The target is triacylglycerol esterase/lipase EstA, an alpha/beta hydrolase from Sphingobacterium: MLKYPLILIHGTGAKDNTLFWGRIPKLLKELGINVFYGYTDAWGSIEDNAKLLQLRIEDIIHNTGAEKINLIAHSKGGIDARFLISTLQYGQKIASLTTISTPHHGTLIADYFLNNRTFQSSLAKRILPVLVKIFGDNNPNIYNVINELSINYMESFNQNNLNDPLVYYNSYASAMASKKDDFLYSWAYQYLIKNAGENDGLVPVKSAVWGDKFQLFTDSSRGISHGEITDIKRRKIGAFDIPEIYRKITHDLSKNGF

The starting binder is a nanobody: QVQLQESGGGLVQAGGSLRLSCAASGYSISNLIVGWYRQAPGKEREFVAAIDTDGSTSYADSVKGRFTISRDNAKNTVYLQMNSLKPEDTAVYYCAARDVTRPGTQYWGQGTQVTVSS

A model of the two together, with the target as the first chain:
Amino acid sequence: MLKYPLILIHGTGAKDNTLFWGRIPKLLKELGINVFYGYTDAWGSIEDNAKLLQLRIEDIIHNTGAEKINLIAHSKGGIDARFLISTLQYGQKIASLTTISTPHHGTLIADYFLNNRTFQSSLAKRILPVLVKIFGDNNPNIYNVINELSINYMESFNQNNLNDPLVYYNSYASAMASKKDDFLYSWAYQYLIKNAGENDGLVPVKSAVWGDKFQLFTDSSRGISHGEITDIKRRKIGAFDIPEIYRKITHDLSKNGF
Amino acid sequence: QVQLQESGGGLVQAGGSLRLSCAASGYSISNLIVGWYRQAPGKEREFVAAIDTDGSTSYADSVKGRFTISRDNAKNTVYLQMNSLKPEDTAVYYCAARDVTRPGTQYWGQGTQVTVSS
Repeated sequence: MLKYPLILIHGTGAKDNTLFWGRIPKLLKELGINVFYGYTDAWGSIEDNAKLLQLRIEDIIHNTGAEKINLIAHSKGGIDARFLISTLQYGQKIASLTTISTPHHGTLIADYFLNNRTFQSSLAKRILPVLVKIFGDNNPNIYNVINELSINYMESFNQNNLNDPLVYYNSYASAMASKKDDFLYSWAYQYLIKNAGENDGLVPVKSAVWGDKFQLFTDSSRGISHGEITDIKRRKIGAFDIPEIYRKITHDLSKNGF
Repeated sequence: QVQLQESGGGLVQAGGSLRLSCAASGYSISNLIVGWYRQAPGKEREFVAAIDTDGSTSYADSVKGRFTISRDNAKNTVYLQMNSLKPEDTAVYYCAARDVTRPGTQYWGQGTQVTVSS
């Protein structure tokens, strides 16, 4: 049982539904948690999504009477939430931000696309099916989202979007054990393992570390991909029952007064 | 029982300076992340500056280079030195803290008025 309502925030190209979040919302509701979706845009900029999230939270607070909100954000959704808290100065309504596989320090996958124009059309045909299946269809804003996930962009973002001292930030990541774990991420995993280290097929583990606490979900025999951590496949992933990860996350939040 | 008490507010002309103090009682600030927030009439409360337990600091863009936050653990007090004050800085200033050992626990002061005349 959490003290505050919980908002699930999707990343780029995803949707606010059980198709994306699988069994997680039902499990959290069965635990007595007041669960909502963030209603951000699948291909929205960081700023636009943060503004949408602010309006959504204002509505939830109005309807529930809650003093504050807990956020669990996947991928870019964590960056959207950080902009809301810092630049939009909304931290007084936020109790905690839990990020899962958020590229707080960017991802070399984004830099690869931005810095290699020769590969844009041919590599886009190999990478875009992965992004399309995980993040939605081809959108004219894909290039903007890729830029926002680059190393240089996130370096500047971090300088301009500092943590609010009253908000509890904690982070999680997953990692694949091999390219065979999820064929959608095979190429990106191989690229990142050689150039950035352990990763979930889109985000290096090192990039996902942020805030007061960090935990990695992986296993040497079978890891968890960037998409699999949302329970999109609705089954066990190796040794992991994905919804149980969220039970543990919310249990830890409850024990810390959230 | 932890309490935060702000002092040092008042009326000052534009370009002037004030030093706010936030004295804690009932608990050591060595375990607290301490921040200053401000609220102008009819506006939302906004972040101003913060200092972590290790002494690292952060500032809102609107106050960078003009305000300096510091801590004195021996006096159990956090300070906000406000220089080059502008009429836009007029607000009630609140001291607030989050306990690093139990992060869901927060403390707030009652606020001190800062008024900057043009």

The site centres on the target's loop from L162 to V167, together with Y168 on the adjoining strand, Q89, D212 and the end of the chain, N256 to F258. The nanobody meets it with both its CDR loops and its framework. Residues are numbered sequentially along each chain, without an antibody numbering scheme. All structures and binding changes here come from computation, and none is an experimental observation.

What happens in the first round, when the binder's CDR1 receives the replacement G35K?

Prediction: The variant is predicted to bind much worse. G35 only grazes the target's P165, and with lysine there the model finds no reliable binding arrangement. A long, charged side chain probably cannot fit where glycine leaves room for the target's loop.

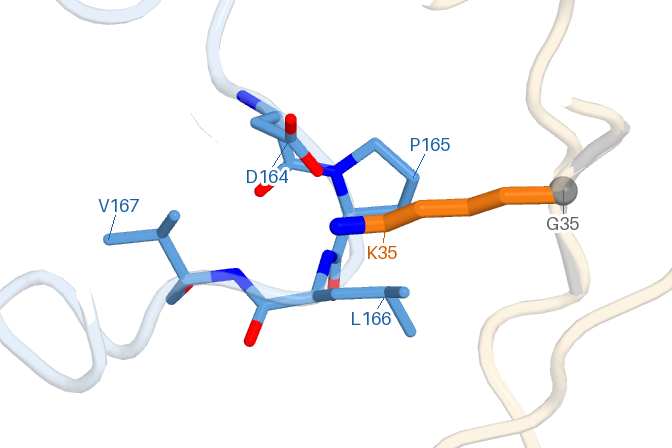
G35K laid onto the earlier pose near target D164 to V167, with the old side chain gray, the new one orange and target residues blue. In every panel, a dashed line is a polar contact in that particular model; only those that persist from model to model count as bonds in the text.

How does the starting design fare with R98V and P103K together in CDR3?

Prediction: A large predicted loss follows. The binder's R98 forms a salt bridge with target D212, hydrogen-bonds to the backbone of P165 and lies against L166 and V167. Its P103 rests on target Y168, N256 and F258. Valine cannot supply arginine's polar bonds, and lysine brings charge to a largely aromatic patch. The variant has no dependable placement, and either replacement could be responsible.

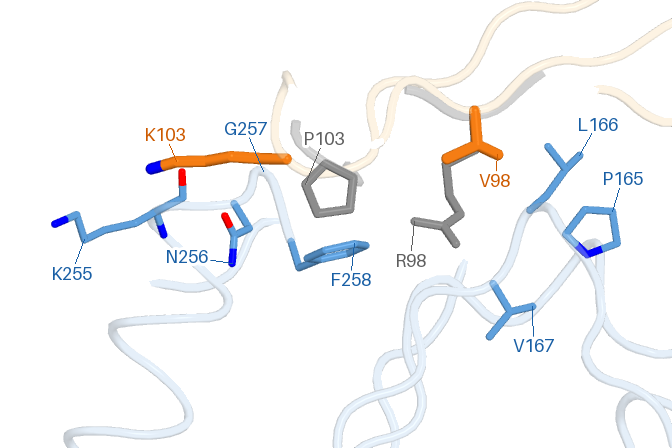
R98V and P103K laid onto the earlier pose, near target P165 to V167 and K255 to F258.

What does one added methyl group do, with G104A in CDR3?

Prediction: This design is predicted to bind better. Alanine keeps glycine's backbone hydrogen bond to the backbone of target N256 and adds contact with G257 and F258. Elsewhere, the binder's R45 gains contact and a backbone hydrogen bond with target Q92, and R98 bonds to the backbone of V167. The methyl plausibly fills a small space while steadying the loop. G104A is carried forward in the best design so far.

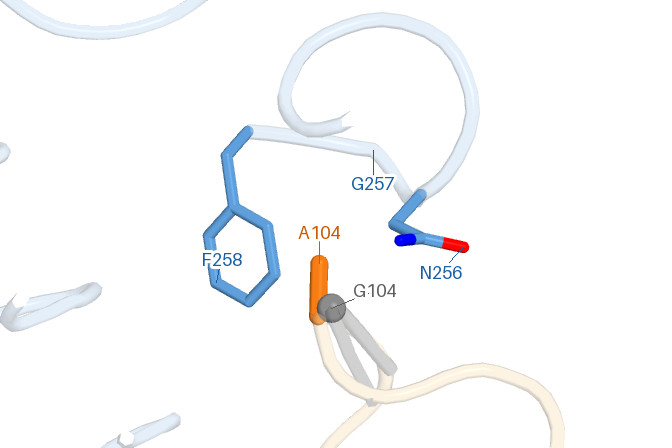
G104A beside target N256, G257 and F258.

With that alanine in place, what comes of R98L and P103F in CDR3?

Prediction: The pair is predicted to bind far worse, and the complex cannot be modelled with confidence. Leucine cannot make R98's bonds to target D212, P165 and V167. Phenylalanine might seem suited to target Y168 and F258, but it is bulkier than proline and frees the backbone. This round cannot separate the two effects.

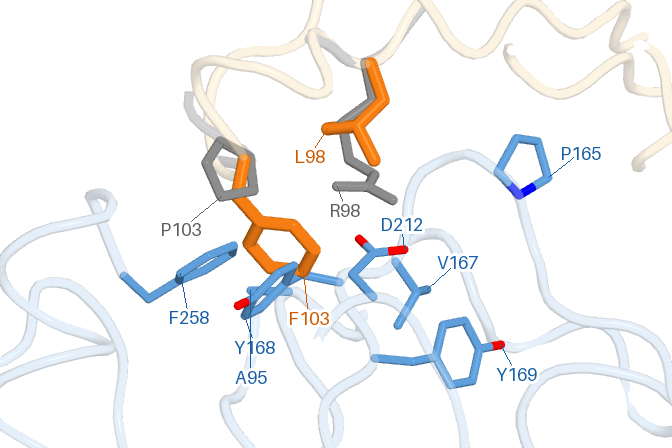
R98L and P103F laid onto the earlier pose, with target residues including P165, Y168, D212 and F258.

What about R98K, which keeps the positive charge in CDR3?

Prediction: The predicted loss is large. Lysine still hydrogen-bonds to the backbone of target P165 and V167 and touches L166, but the salt bridge to D212 disappears, as does the packing against V167 and Y168. The binder's A104 also loses its bond to N256. Charge alone seems insufficient: arginine's longer reach and broad guanidinium group probably let it hold the loop and D212 at once.

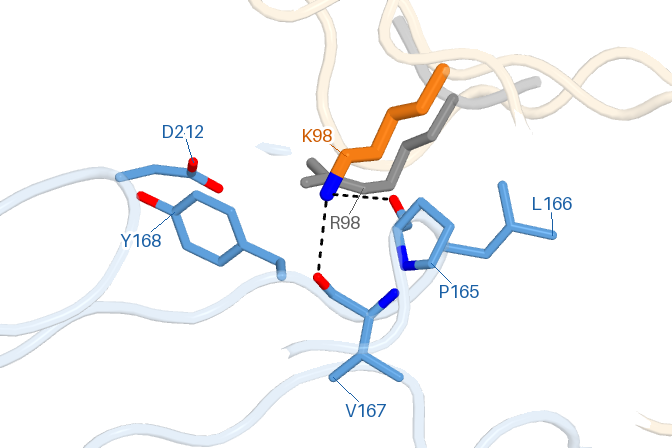
R98K with target P165 to Y168 and D212.

How does CDR1 respond to I33M?

Prediction: Predicted binding is about the same. Methionine sits against target P165 as isoleucine does, although the binder's Y37 loses its contact with that proline. Either nonpolar side chain appears adequate, and I33 stays.

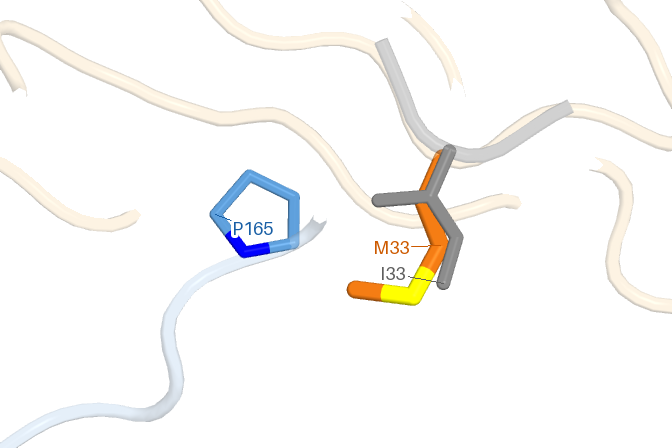
I33M next to target P165.

Back in CDR3, what is the effect of A104L?

Prediction: The leucine variant is predicted to bind much worse. Alanine fits against target G257 and F258 while bonding to the backbone of N256; with leucine, no convincing complex emerges. Since glycine is workable and alanine is favored, the likely explanation is a space that holds a methyl but not a larger, branched group.

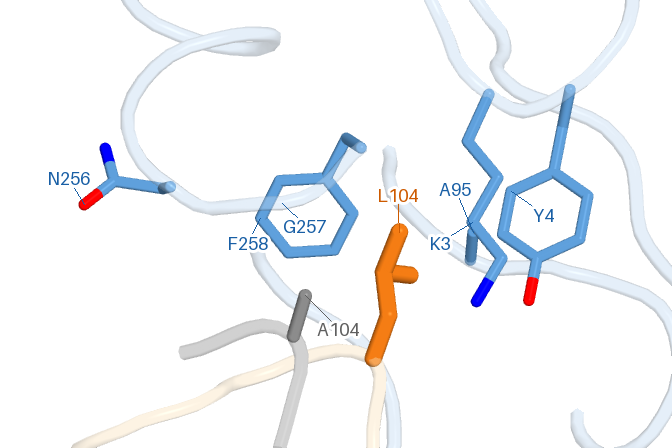
A104L laid onto the earlier pose, with target residues including K3, Y4 and N256 to F258.

And the neighbouring replacement, P103A, on its own?

Prediction: Here the model gives a large predicted loss. Alanine still touches target Y168 and F258 but lets go of N256. The binder's R98 also loses its hydrogen bond and packing with V167, and Y37 its contact with P165. These wider changes suggest that proline's rigid ring shapes CDR3 as well as providing a contact surface.

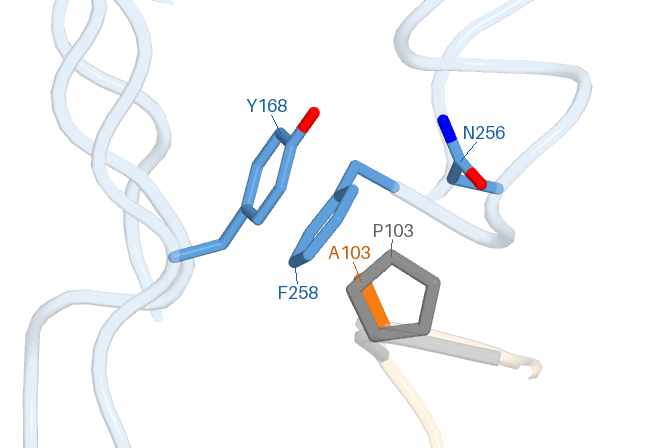
P103A with target Y168, N256 and F258.

What follows from combining D52W in CDR2 with Q106T in CDR3?

Prediction: The combination brings a predicted gain. D52 has no lasting contact with the target, whereas tryptophan lies against N163 and P165. Meanwhile, Q106 hydrogen-bonds to target K68 and the backbone of L166, and the shorter threonine only brushes those residues. The binder's R45 also loses its backbone bond to Q92. An aromatic ring covering proline could outweigh these losses, but neither replacement is tested alone, so the credit belongs to the pair. Both join G104A in the best design so far.

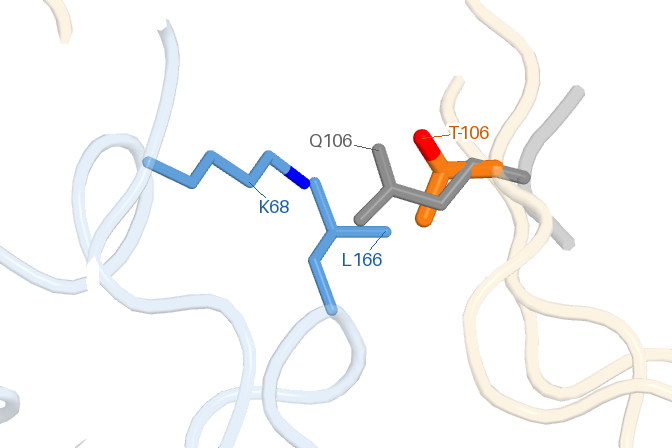
Q106T near target K68 and L166.

On this new background, what do I33V in CDR1 and T101K in CDR3 do?

Prediction: They leave predicted binding essentially unchanged. Valine keeps the contact with target P165, and neither threonine nor lysine at binder position 101 engages the target consistently. R98 loses its bond to the V167 backbone and its contact with Y168, apparently at little net cost. Neither replacement is kept.

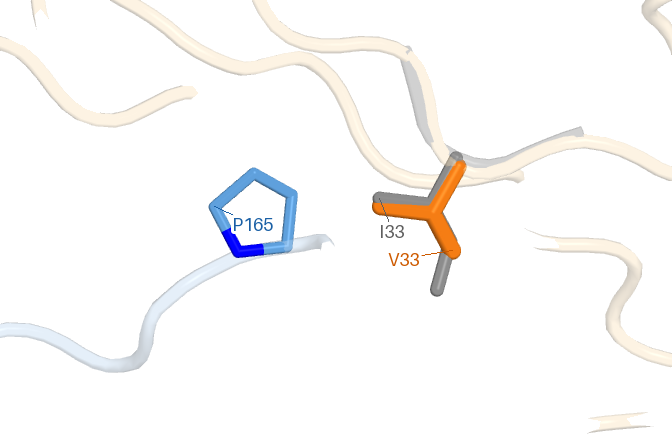
I33V beside target P165.

Where does a round with S58D in CDR2 and R98I in CDR3 lead?

Prediction: This variant is predicted to bind far worse, and its position on the target is uncertain. The binder's S58 lies against target L162, so aspartate would put a charge beside a nonpolar side chain. Isoleucine cannot reproduce R98's salt bridge or hydrogen bonds. Earlier rounds point suspicion at position 98, though this pair alone cannot settle it.

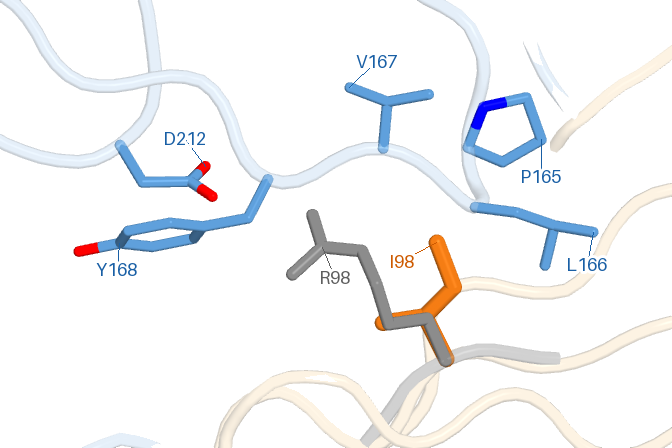
R98I laid onto the earlier pose, near target P165 to Y168 and D212.

What if R98L is the only replacement?

Prediction: A large predicted loss results, with no trustworthy model of the complex. Leucine alone is enough for that, even with P103 intact. Nonpolar bulk apparently cannot stand in for arginine's bonds to target D212 and the loop backbone.

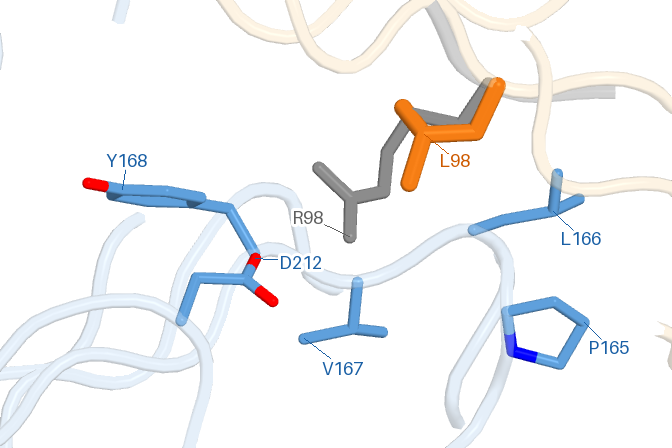
R98L laid onto the earlier pose, near target P165 to Y168 and D212.

What if S58D is the only replacement?

Prediction: There is no appreciable predicted change. Aspartate touches target L162 as serine does, perhaps with its charge left exposed to water. This makes R98I the likely cause of the loss when the two are combined. S58 stays.

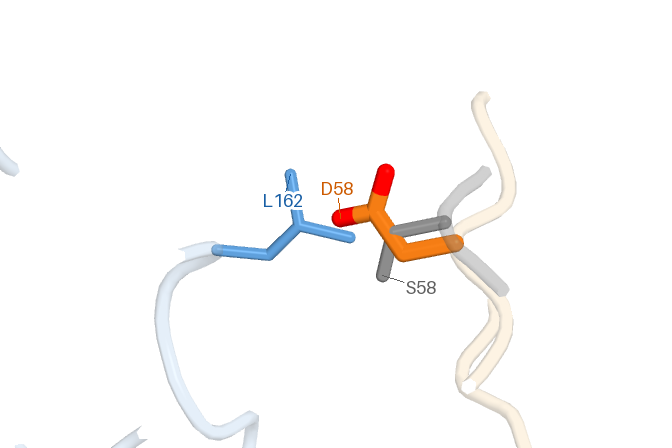
S58D next to target L162.

And how does T101K fare by itself?

Prediction: Binding is predicted to stay level. Neither side chain at this CDR3 position makes a persistent contact with the target, so the added charge seems to find no partner. T101 stays.

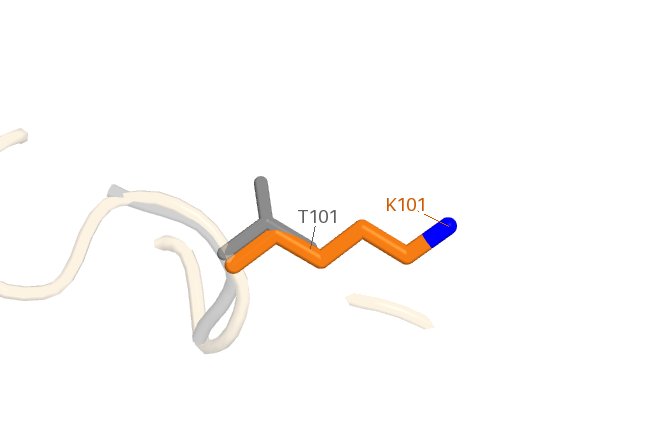
T101K, with no target residue close enough to be drawn.

The best design overall carries D52W, G104A and Q106T, has a confidently modelled interface and is predicted to bind much better than the start: QVQLQESGGGLVQAGGSLRLSCAASGYSISNLIVGWYRQAPGKEREFVAAIWTDGSTSYADSVKGRFTISRDNAKNTVYLQMNSLKPEDTAVYYCAARDVTRPATTYWGQGTQVTVSS

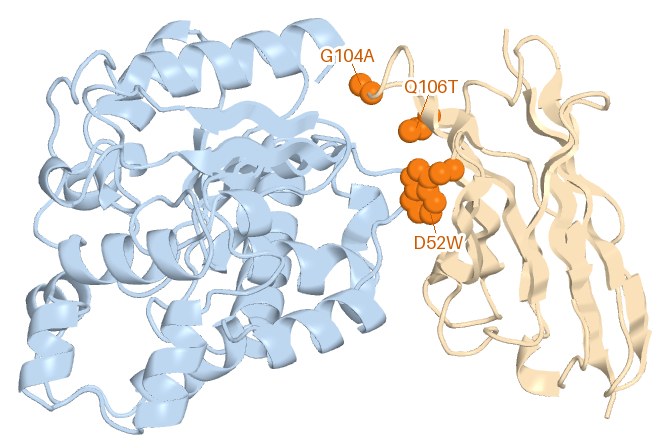
The final complex, with the target pale blue, the binder pale orange and side chains that differ from the start as orange spheres.

What, then, does this target want? The predictions favor a largely nonpolar cradle for its P165 and L166, built from the binder's I33, Y37, F47, A50, W52, A96 and W108, with W52 supported only alongside T106. Hydrogen bonds from binder Y37 to target D164, R45 to Q92 and the F47 backbone to Q89 accompany that packing.

In CDR3, they favor arginine at 98 to link the target's loop backbone with D212, proline at 103 against Y168 and F258, and alanine at 104 to fit against G257 and F258 while bonding to N256. Binder positions 33, 58 and 101 tolerate the alternatives tried, without predicted benefit. The changes to avoid are replacing R98, even with lysine, giving up P103, and crowding positions 35 or 104 with a large side chain.